How does an antibody grip a surface where greasy side chains lie among charged ones? The site on this DUF86 domain-containing protein, built from helices and their adjoining loops, mixes isoleucine and leucine with lysine, aspartate and glutamate. Burying the hydrocarbon is favorable, but any charge stripped of water along the way needs a new partner.

The target sequence: MYDKNKENILDIKEAIEKIFSFTNNISNHEEFHQNQIVFDAVMMNFVVIGEAVSRLTDDFISKNNHIDWIKIKGLRNIIAHDYVGIDVEEIWQIVKNTIPEFNNQINEMLKHF

The starting antibody Fv: VH: QVQLQESGPGLVKPSETLSLTCTVSGFSNSDHYDHWVRQAPGKGLEWLGVIYEDEEPNYNTPFTSRLTISVDTSKNQFSLKLSSVTAADTAVYYCARGTFSGIQHWGQGTLVTVSS VL: EIVLTQSPDFQSVTPKEKVTITCRASQSVYNSLHWYQQKPDQSPKLLIKHATTLNSGIPSRFSGSGSGTDFTLTINSLEAEDAATYYCQQDSNLPWTFGQGTKLEIK

Predicted starting complex, target first:
Amino acid sequence: MYDKNKENILDIKEAIEKIFSFTNNISNHEEFHQNQIVFDAVMMNFVVIGEAVSRLTDDFISKNNHIDWIKIKGLRNIIAHDYVGIDVEEIWQIVKNTIPEFNNQINEMLKHF
Amino acid sequence: QVQLQESGPGLVKPSETLSLTCTVSGFSNSDHYDHWVRQAPGKGLEWLGVIYEDEEPNYNTPFTSRLTISVDTSKNQFSLKLSSVTAADTAVYYCARGTFSGIQHWGQGTLVTVSS
Amino acid sequence: EIVLTQSPDFQSVTPKEKVTITCRASQSVYNSLHWYQQKPDQSPKLLIKHATTLNSGIPSRFSGSGSGTDFTLTINSLEAEDAATYYCQQDSNLPWTFGQGTKLEIK
Repeated sequence: MYDKNKENILDIKEAIEKIFSFTNNISNHEEFHQNQIVFDAVMMNFVVIGEAVSRLTDDFISKNNHIDWIKIKGLRNIIAHDYVGIDVEEIWQIVKNTIPEFNNQINEMLKHF
Repeated sequence: QVQLQESGPGLVKPSETLSLTCTVSGFSNSDHYDHWVRQAPGKGLEWLGVIYEDEEPNYNTPFTSRLTISVDTSKNQFSLKLSSVTAADTAVYYCARGTFSGIQHWGQGTLVTVSS
Repeated sequence: EIVLTQSPDFQSVTPKEKVTITCRASQSVYNSLHWYQQKPDQSPKLLIKHATTLNSGIPSRFSGSGSGTDFTLTINSLEAEDAATYYCQQDSNLPWTFGQGTKLEIK
């Protein structure tokens, strides 16, 4: 059965898994910054995640309101704001802390589809 | 080098609306959350709400019917309005700016007293 | 709503001692738990972000540990200037919440 919300959640999970794969061997924000290919790939997957969140229905969002969906959707805007002035340490904290936490939330949601 | 400063009346009468403005100066390189946090005399910190950039705000549960947070991006300001105040709303009010990694920048705080 | 319960509420401490403050969340906040210091008549200051990461400019005598529901702030050799109230705060689940605070005073 087609479920648009489930498809978007699976797209998010795939993007998260790519971020984990790309950053697997990076230990700190300095290494992250020096690897421009990985940095750009992570930033693109932030856009993928944010766009998929924007396609979730309002009903689905309201039923999962313990998640800060505005924060996650905002990942797509990081590239659009000021790429040159990006705080790399903050982006690294998103990779190390926000993304894994969101991954756990996604995995919990997938149990209930 | 981000700096925040609260402004507004220090005395508000019961049942009226408490109105504060936070003026932000300095440059920020990342997306930001703009918070209001208060602290009653001798008490702990109470989170009131947040706005991510100019998106829809999120409010702490007890305040959802009384609190409005808004942004004026042309002035680098964000504001608090708390309606129908009582003596229980007497507190130091902080505006603050954070990221995904907690709240890095805080204003000096302004005491608002609710009294007849 | 996630309730953060700190322990102890108050502790009178001697300089050079190791001090441990705990924060317990009513449900998992993963590592979206931050610690703040507030000195008398001052604004809060971010000490530890994401449970374990020391914020820029914070002395190395401060450290954080834990994940999920149980978190600890440690001051390994207390300085007189560390007399303050300490708060944990979670931003995992809306509404975001603070712990009730732990006040440290110098003997």

None of these binders has been made or assayed, so every structure and binding effect is a computed prediction. Numbering runs sequentially along each chain; H: and L: mark the binder's heavy and light chains, and target residues have no prefix.

At the outset, H:F100 lies against K71, L75 and I94. H:T99 and H:S101 hydrogen-bond to E90, while L:S32 and L:S92 do the same for E101. Each variant is built on, and compared with, the best design so far: the incumbent.

## L:H50Q

Would L:H50Q be a step backward for this binder? Yes, predicted binding worsens. The CDR-L2 histidine rests against Q93 and N97, and the glutamine variant cannot be reliably placed. A flat ring may cover these amides better than a flexible chain does.

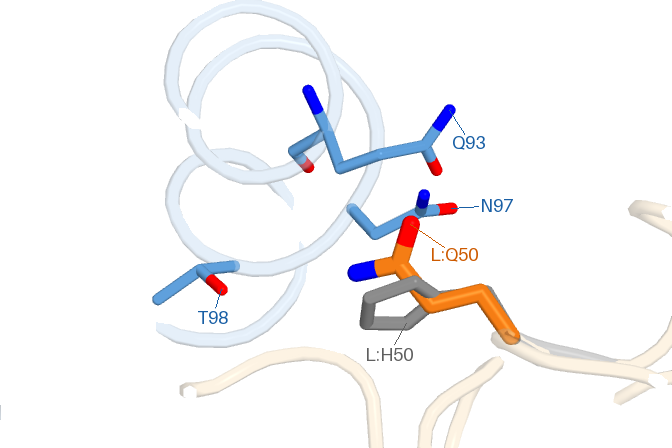
L:H50Q is laid onto the earlier pose, with the old side chain gray, the new one orange, and target residues Q93, N97 and T98 blue. Here and below, any dashes link polar atoms that lie close in one sampled model; the text follows the consensus of the predictions, so the two can differ.

## H:Y52F/H:F100S

Does H:Y52F/H:F100S help, hurt, or make no difference? It is predicted to hurt. H:Y52 in CDR-H2 covers I70 and G74, and H:F100 in CDR-H3 covers K71, L75 and I94. The variant's geometry is uncertain. Serine would plausibly leave that nonpolar patch bare, but the effects of the mutations cannot be separated.

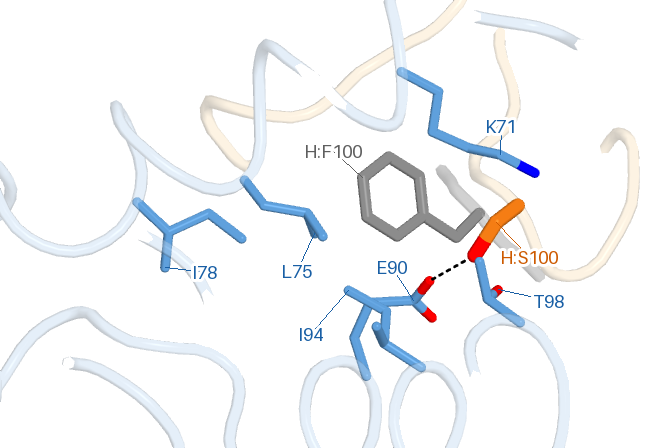
H:F100S is shown with K71, L75, E90 and I94.

## L:S32M

How should we characterize L:S32M? Expect impaired binding. This CDR-L1 serine hydrogen-bonds to E101, and methionine offers bulk without a donor. Either property could matter, though there is no dependable structure to consult.

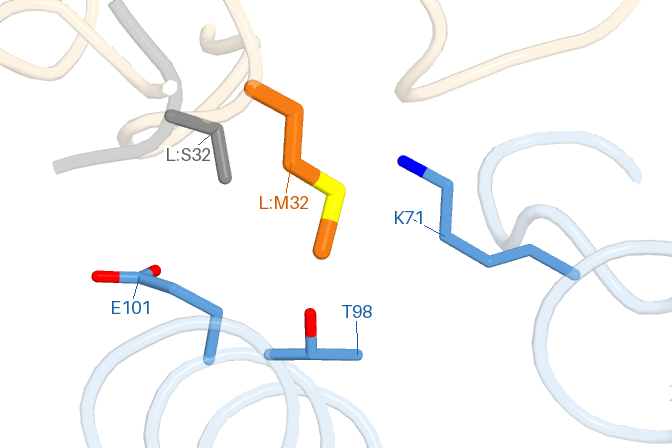
L:S32M appears beside K71, T98 and E101.

## L:S92D

Is L:S92D harmful or helpful? Harmful, the prediction suggests. The CDR-L3 serine also hydrogen-bonds to E101. Where the aspartate settles is unclear, but it presumably replaces that attraction with repulsion between carboxylates.

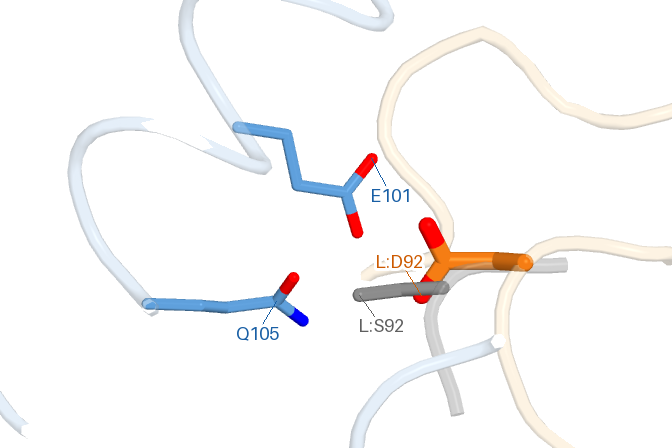
L:S92D is shown with E101 and Q105.

## H:S101Y

What does H:S101Y do to the interaction with the target? It loosens the modelled interaction. The CDR-H3 serine hydrogen-bonds to E90, and the variant yields no trustworthy arrangement. Tyrosine carries its hydroxyl much farther from the backbone, probably too far for the same bond.

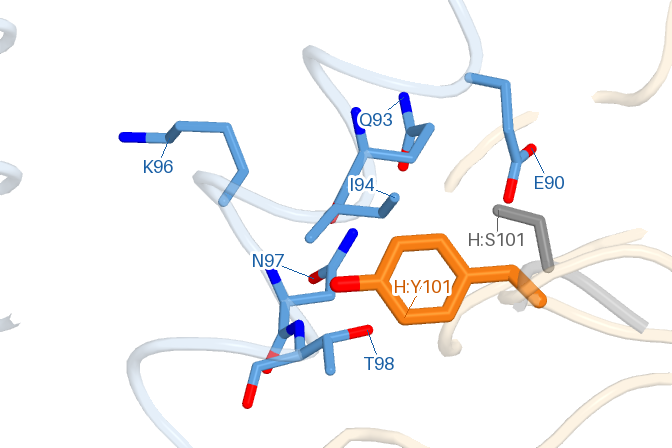
H:S101Y is laid onto the earlier pose near E90, Q93, I94 and N97.

## L:S32Y

How does L:S32Y compare with the incumbent? By prediction, it probably underperforms. The serine that bonds to E101 is gone, and its replacement's position is unresolved. Since methionine and tyrosine both fare worse, this position seems to need something small.

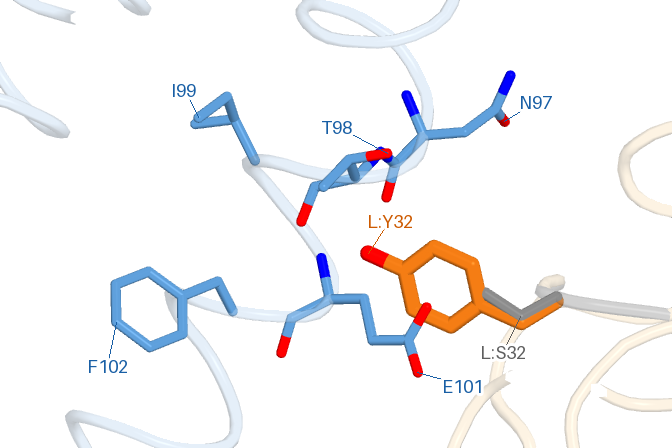
L:S32Y is laid onto the earlier pose near N97, T98 and E101.

## L:Y30K

Would L:Y30K set the binder back? Yes, computed binding weakens. The CDR-L1 tyrosine lies across E101 and N104. Lysine might seem a natural partner for glutamate, but no convincing complex emerges. The ring's broad surface may be worth more than a mobile charge.

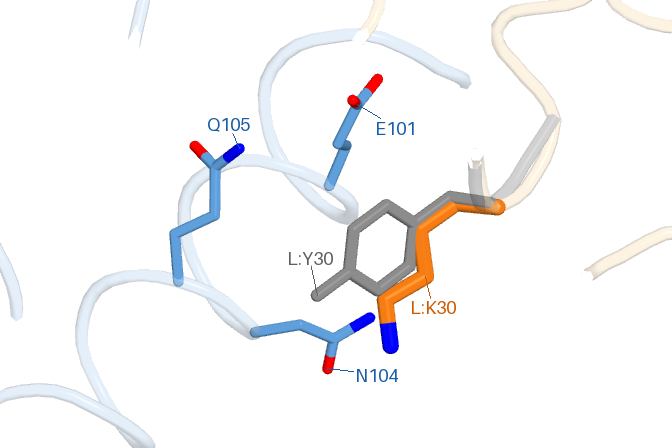
L:Y30K is laid onto the earlier pose beside E101, N104 and Q105.

## L:N31D

How would you rate L:N31D: helps, hurts, or neutral? It hurts predicted binding. The CDR-L1 asparagine only grazes N97, and the variant has no reliable structure, so contacts explain little. Perhaps a negative charge is unwelcome near E101.

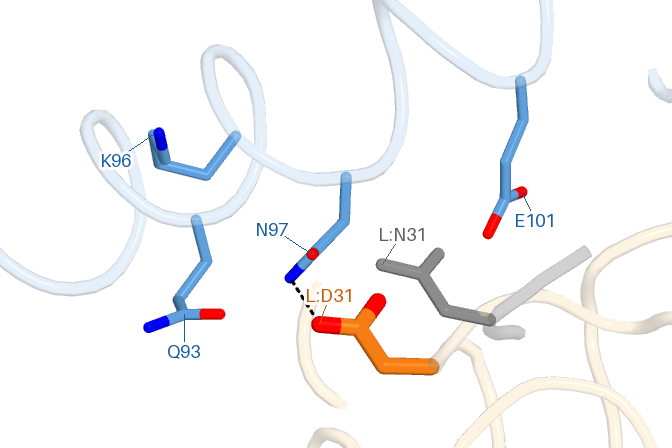
L:N31D appears with K96, N97 and E101.

## H:Y33L

What is the binding outcome of H:Y33L? Impaired binding, as modelled, so the starting design remains the incumbent. The CDR-H1 tyrosine hydrogen-bonds to D68 and leans on K71. Leucine's placement is uncertain; its short, branched shape may fit poorly here.

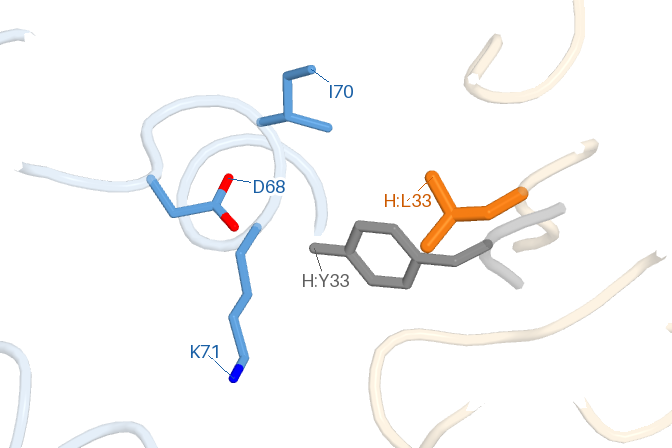
H:Y33L is shown with D68, I70 and K71.

## L:W96Y

Does L:W96Y harm or help? It apparently helps, with a large predicted gain, and becomes the incumbent. The CDR-L3 tryptophan scarcely reaches D68, whereas tyrosine hydrogen-bonds to D68 and K71. A hydroxyl can both donate and accept, which likely suits this neighboring acid and base.

Contacts gained elsewhere may contribute: H:Y33 hydrogen-bonds to the K71 backbone, H:Y52 does so to N77, and H:E55 forms a salt bridge with K73.

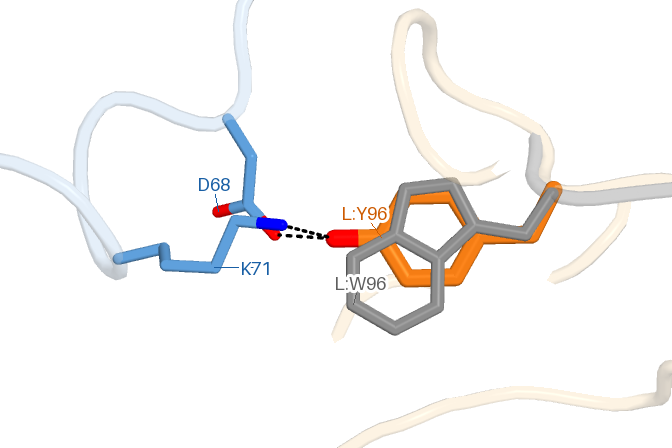
L:W96Y is shown with D68 and K71.

## H:F100W/L:H50L

What happens to the interaction with H:F100W/L:H50L? It is predicted to loosen greatly. Tryptophan reaches additionally to I72 and I78, but its backbone bonds to K71 instead of E90. Leucine keeps Q93 and lets go of N97.

The binder shifts: H:Y33 moves its bond to the I70 backbone, H:Y52 leaves G74, and H:E55 gains a salt bridge with R76. The new contacts apparently fail to repay the disturbance, for which either mutation could be responsible.

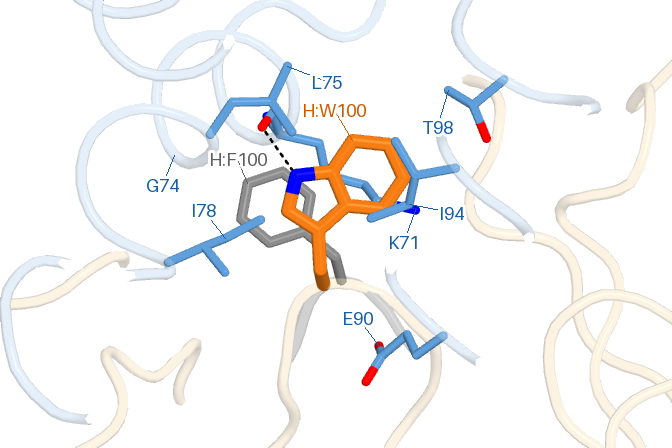
H:F100W is shown among K71, L75, I78, E90 and I94, with the old binder laid onto the new pose.

## H:F100W/L:S92H

How does H:F100W/L:S92H measure up to the incumbent? It probably falls far short, by prediction. Tryptophan retains the old packing and the backbone bond to E90, and histidine still bonds to E101. Elsewhere, L:Y96 loses its bond to K71 and H:T99 its packing against E90, while other contacts form.

These exchanges do not readily explain so large a drop. Tryptophan, shared with the previous variant, may be too bulky, but it is not tested alone.

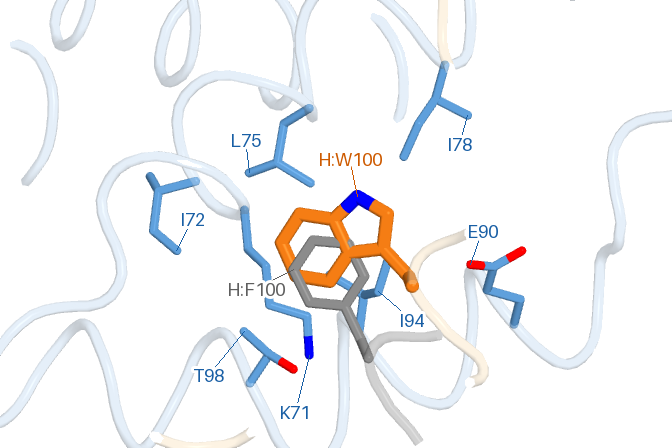
H:F100W appears with K71, I72, L75, E90 and I94.

## L:N31T

Would L:N31T be a step backward? No, a predicted step forward, and it joins L:W96Y in the incumbent. Where asparagine merely brushes N97, threonine forms a hydrogen bond, although L:Y96 gives up its bond to K71. A compact, neutral hydroxyl seems to suit N97 better than either the amide or the aspartate tried earlier.

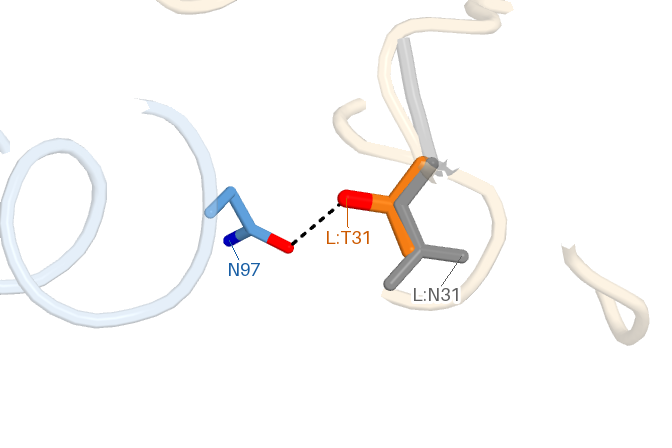
L:N31T is shown with N97.

## H:E55W/H:F100D

Does H:E55W/H:F100D help, hurt, or neither? It is expected to hurt. In CDR-H2, tryptophan spreads over I70, K73 and G74 but sacrifices the K73 salt bridge. H:D100 keeps the backbone bond to E90, yet loses L75 and T98 and brings its charge near that same glutamate. Repulsion and lost contacts could both outweigh a new bond from H:E53 to N77.

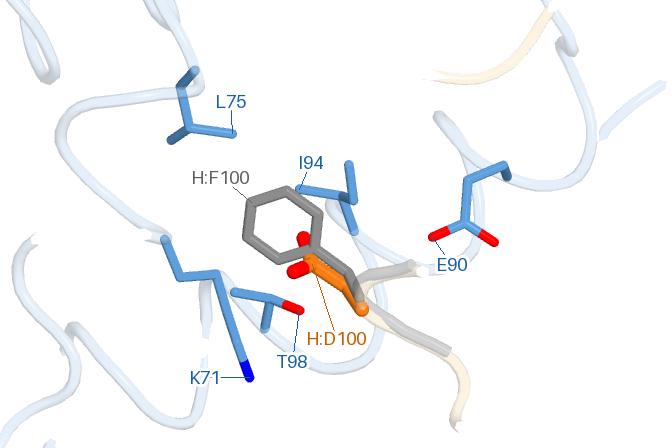
H:F100D appears with K71, L75, E90, I94 and T98.

## H:Y33M/H:P57T

How would you describe the outcome of H:Y33M/H:P57T? Improved binding is predicted, and both mutations enter the incumbent. Methionine stays against K71 without tyrosine's bond to its backbone. In CDR-H2, threonine just skims I70, where proline has no lasting contact.

Meanwhile H:Y52 leaves G74 and N77 to settle against D68 and K71, hydrogen-bonding to D68. This rearrangement may explain the gain. Unbranched methionine might accommodate it better than leucine, or removing proline might free the loop; neither mutation can claim the credit alone.

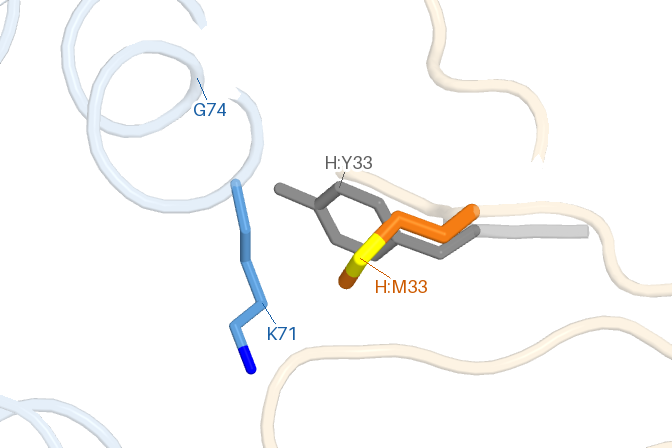
H:Y33M is shown with K71 and G74.

## H:E53Q/L:D91E

Is H:E53Q/L:D91E harmful or helpful? Neither, apparently: predicted binding is about level, and the incumbent stays. H:Q53 in CDR-H2 loses the hydrogen bond to H81, and L:E91 in CDR-L3 trades a backbone bond to K71 for a glancing touch. Those bonds may be worth little, or new packing of L:Y96 against D68 may compensate.

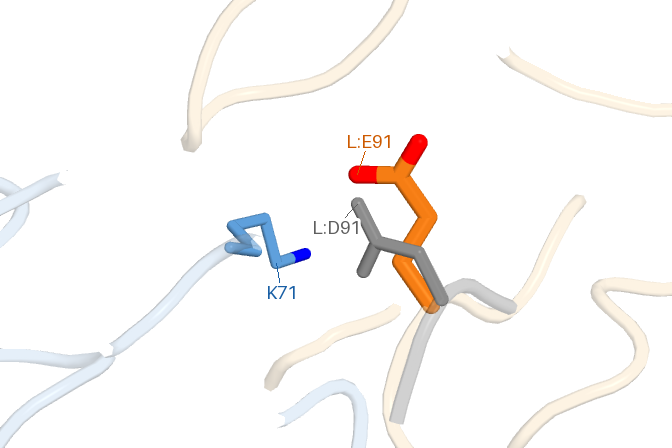
L:D91E is shown with K71.

## L:Y30F

What does L:Y30F do to the interaction? Nothing notable; the modelled interaction holds, and the mutation is not kept. Phenylalanine covers E101 and N104 as tyrosine does. Set beside the lysine result, this suggests that the ring matters and the hydroxyl is dispensable.

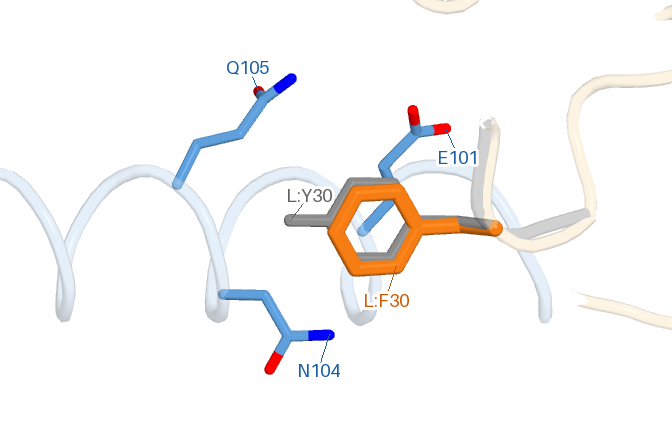
L:Y30F appears beside E101, N104 and Q105.

## L:V29Y/L:Y30H

How does L:V29Y/L:Y30H fare against the incumbent? It probably matches it in computed binding, so the incumbent stands. In CDR-L1, L:Y29 meets E101 more fully than valine, while L:H30 exchanges N104 for P100 and keeps E101. New backbone bonds reach E101 and Q105, but the bond from L:Y96 to K71, present again in the incumbent, is lost. Added contacts need not mean a better design.

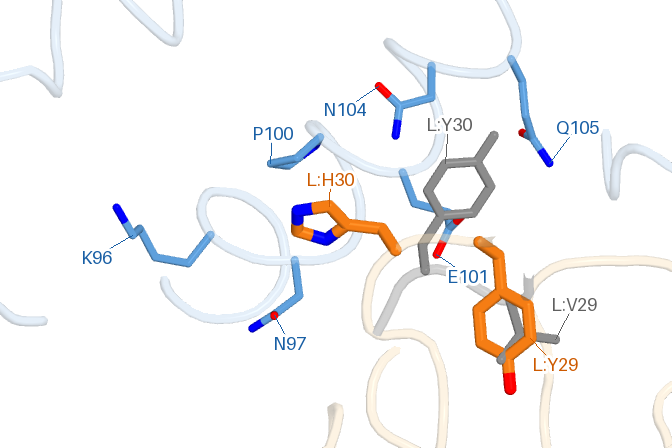
L:V29Y/L:Y30H is shown with P100, E101, N104 and Q105.

## What the target asks for

The best design carries H:Y33M/H:P57T/L:N31T/L:W96Y. It is predicted to bind far better than the start, and its interface is modelled with confidence.

Its sequence: VH: QVQLQESGPGLVKPSETLSLTCTVSGFSNSDHMDHWVRQAPGKGLEWLGVIYEDEETNYNTPFTSRLTISVDTSKNQFSLKLSSVTAADTAVYYCARGTFSGIQHWGQGTLVTVSS VL: EIVLTQSPDFQSVTPKEKVTITCRASQSVYTSLHWYQQKPDQSPKLLIKHATTLNSGIPSRFSGSGSGTDFTLTINSLEAEDAATYYCQQDSNLPYTFGQGTKLEIK

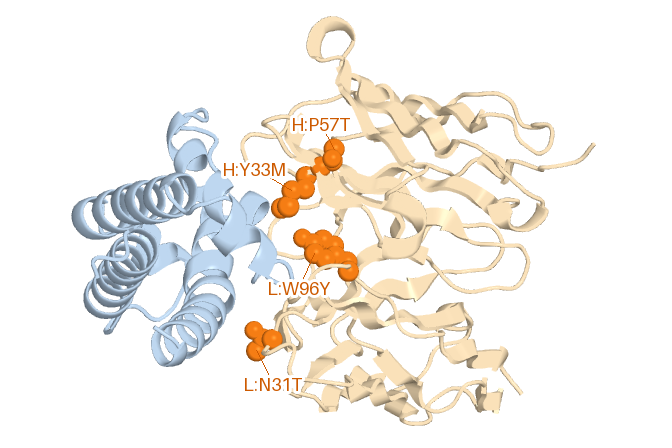
The whole final complex shows the target in pale blue, the binder in pale orange, and side chains that differ from the start as orange spheres.

What, then, do the predictions favor? They favor phenylalanine at H:100, over K71, L75, I94 and T98. Variants with serine, aspartate or tryptophan there all lose ground, though each carries another mutation. Around this patch, they favor small hydroxyl side chains: H:T99 and H:S101 serve E90, L:S32 and L:S92 serve E101, and L:T31 serves N97.

For D68 and K71, they favor tyrosine at L:96, supported by H:Y52, with H:M33 and H:T57 taken as a pair. Rings suit the polar helix surfaces, with histidine at L:50 and tyrosine or phenylalanine at L:30. The predictions argue against bulk at L:32 or H:101, leucine at H:33, lysine at L:30, and new negative charge close to E90 or E101.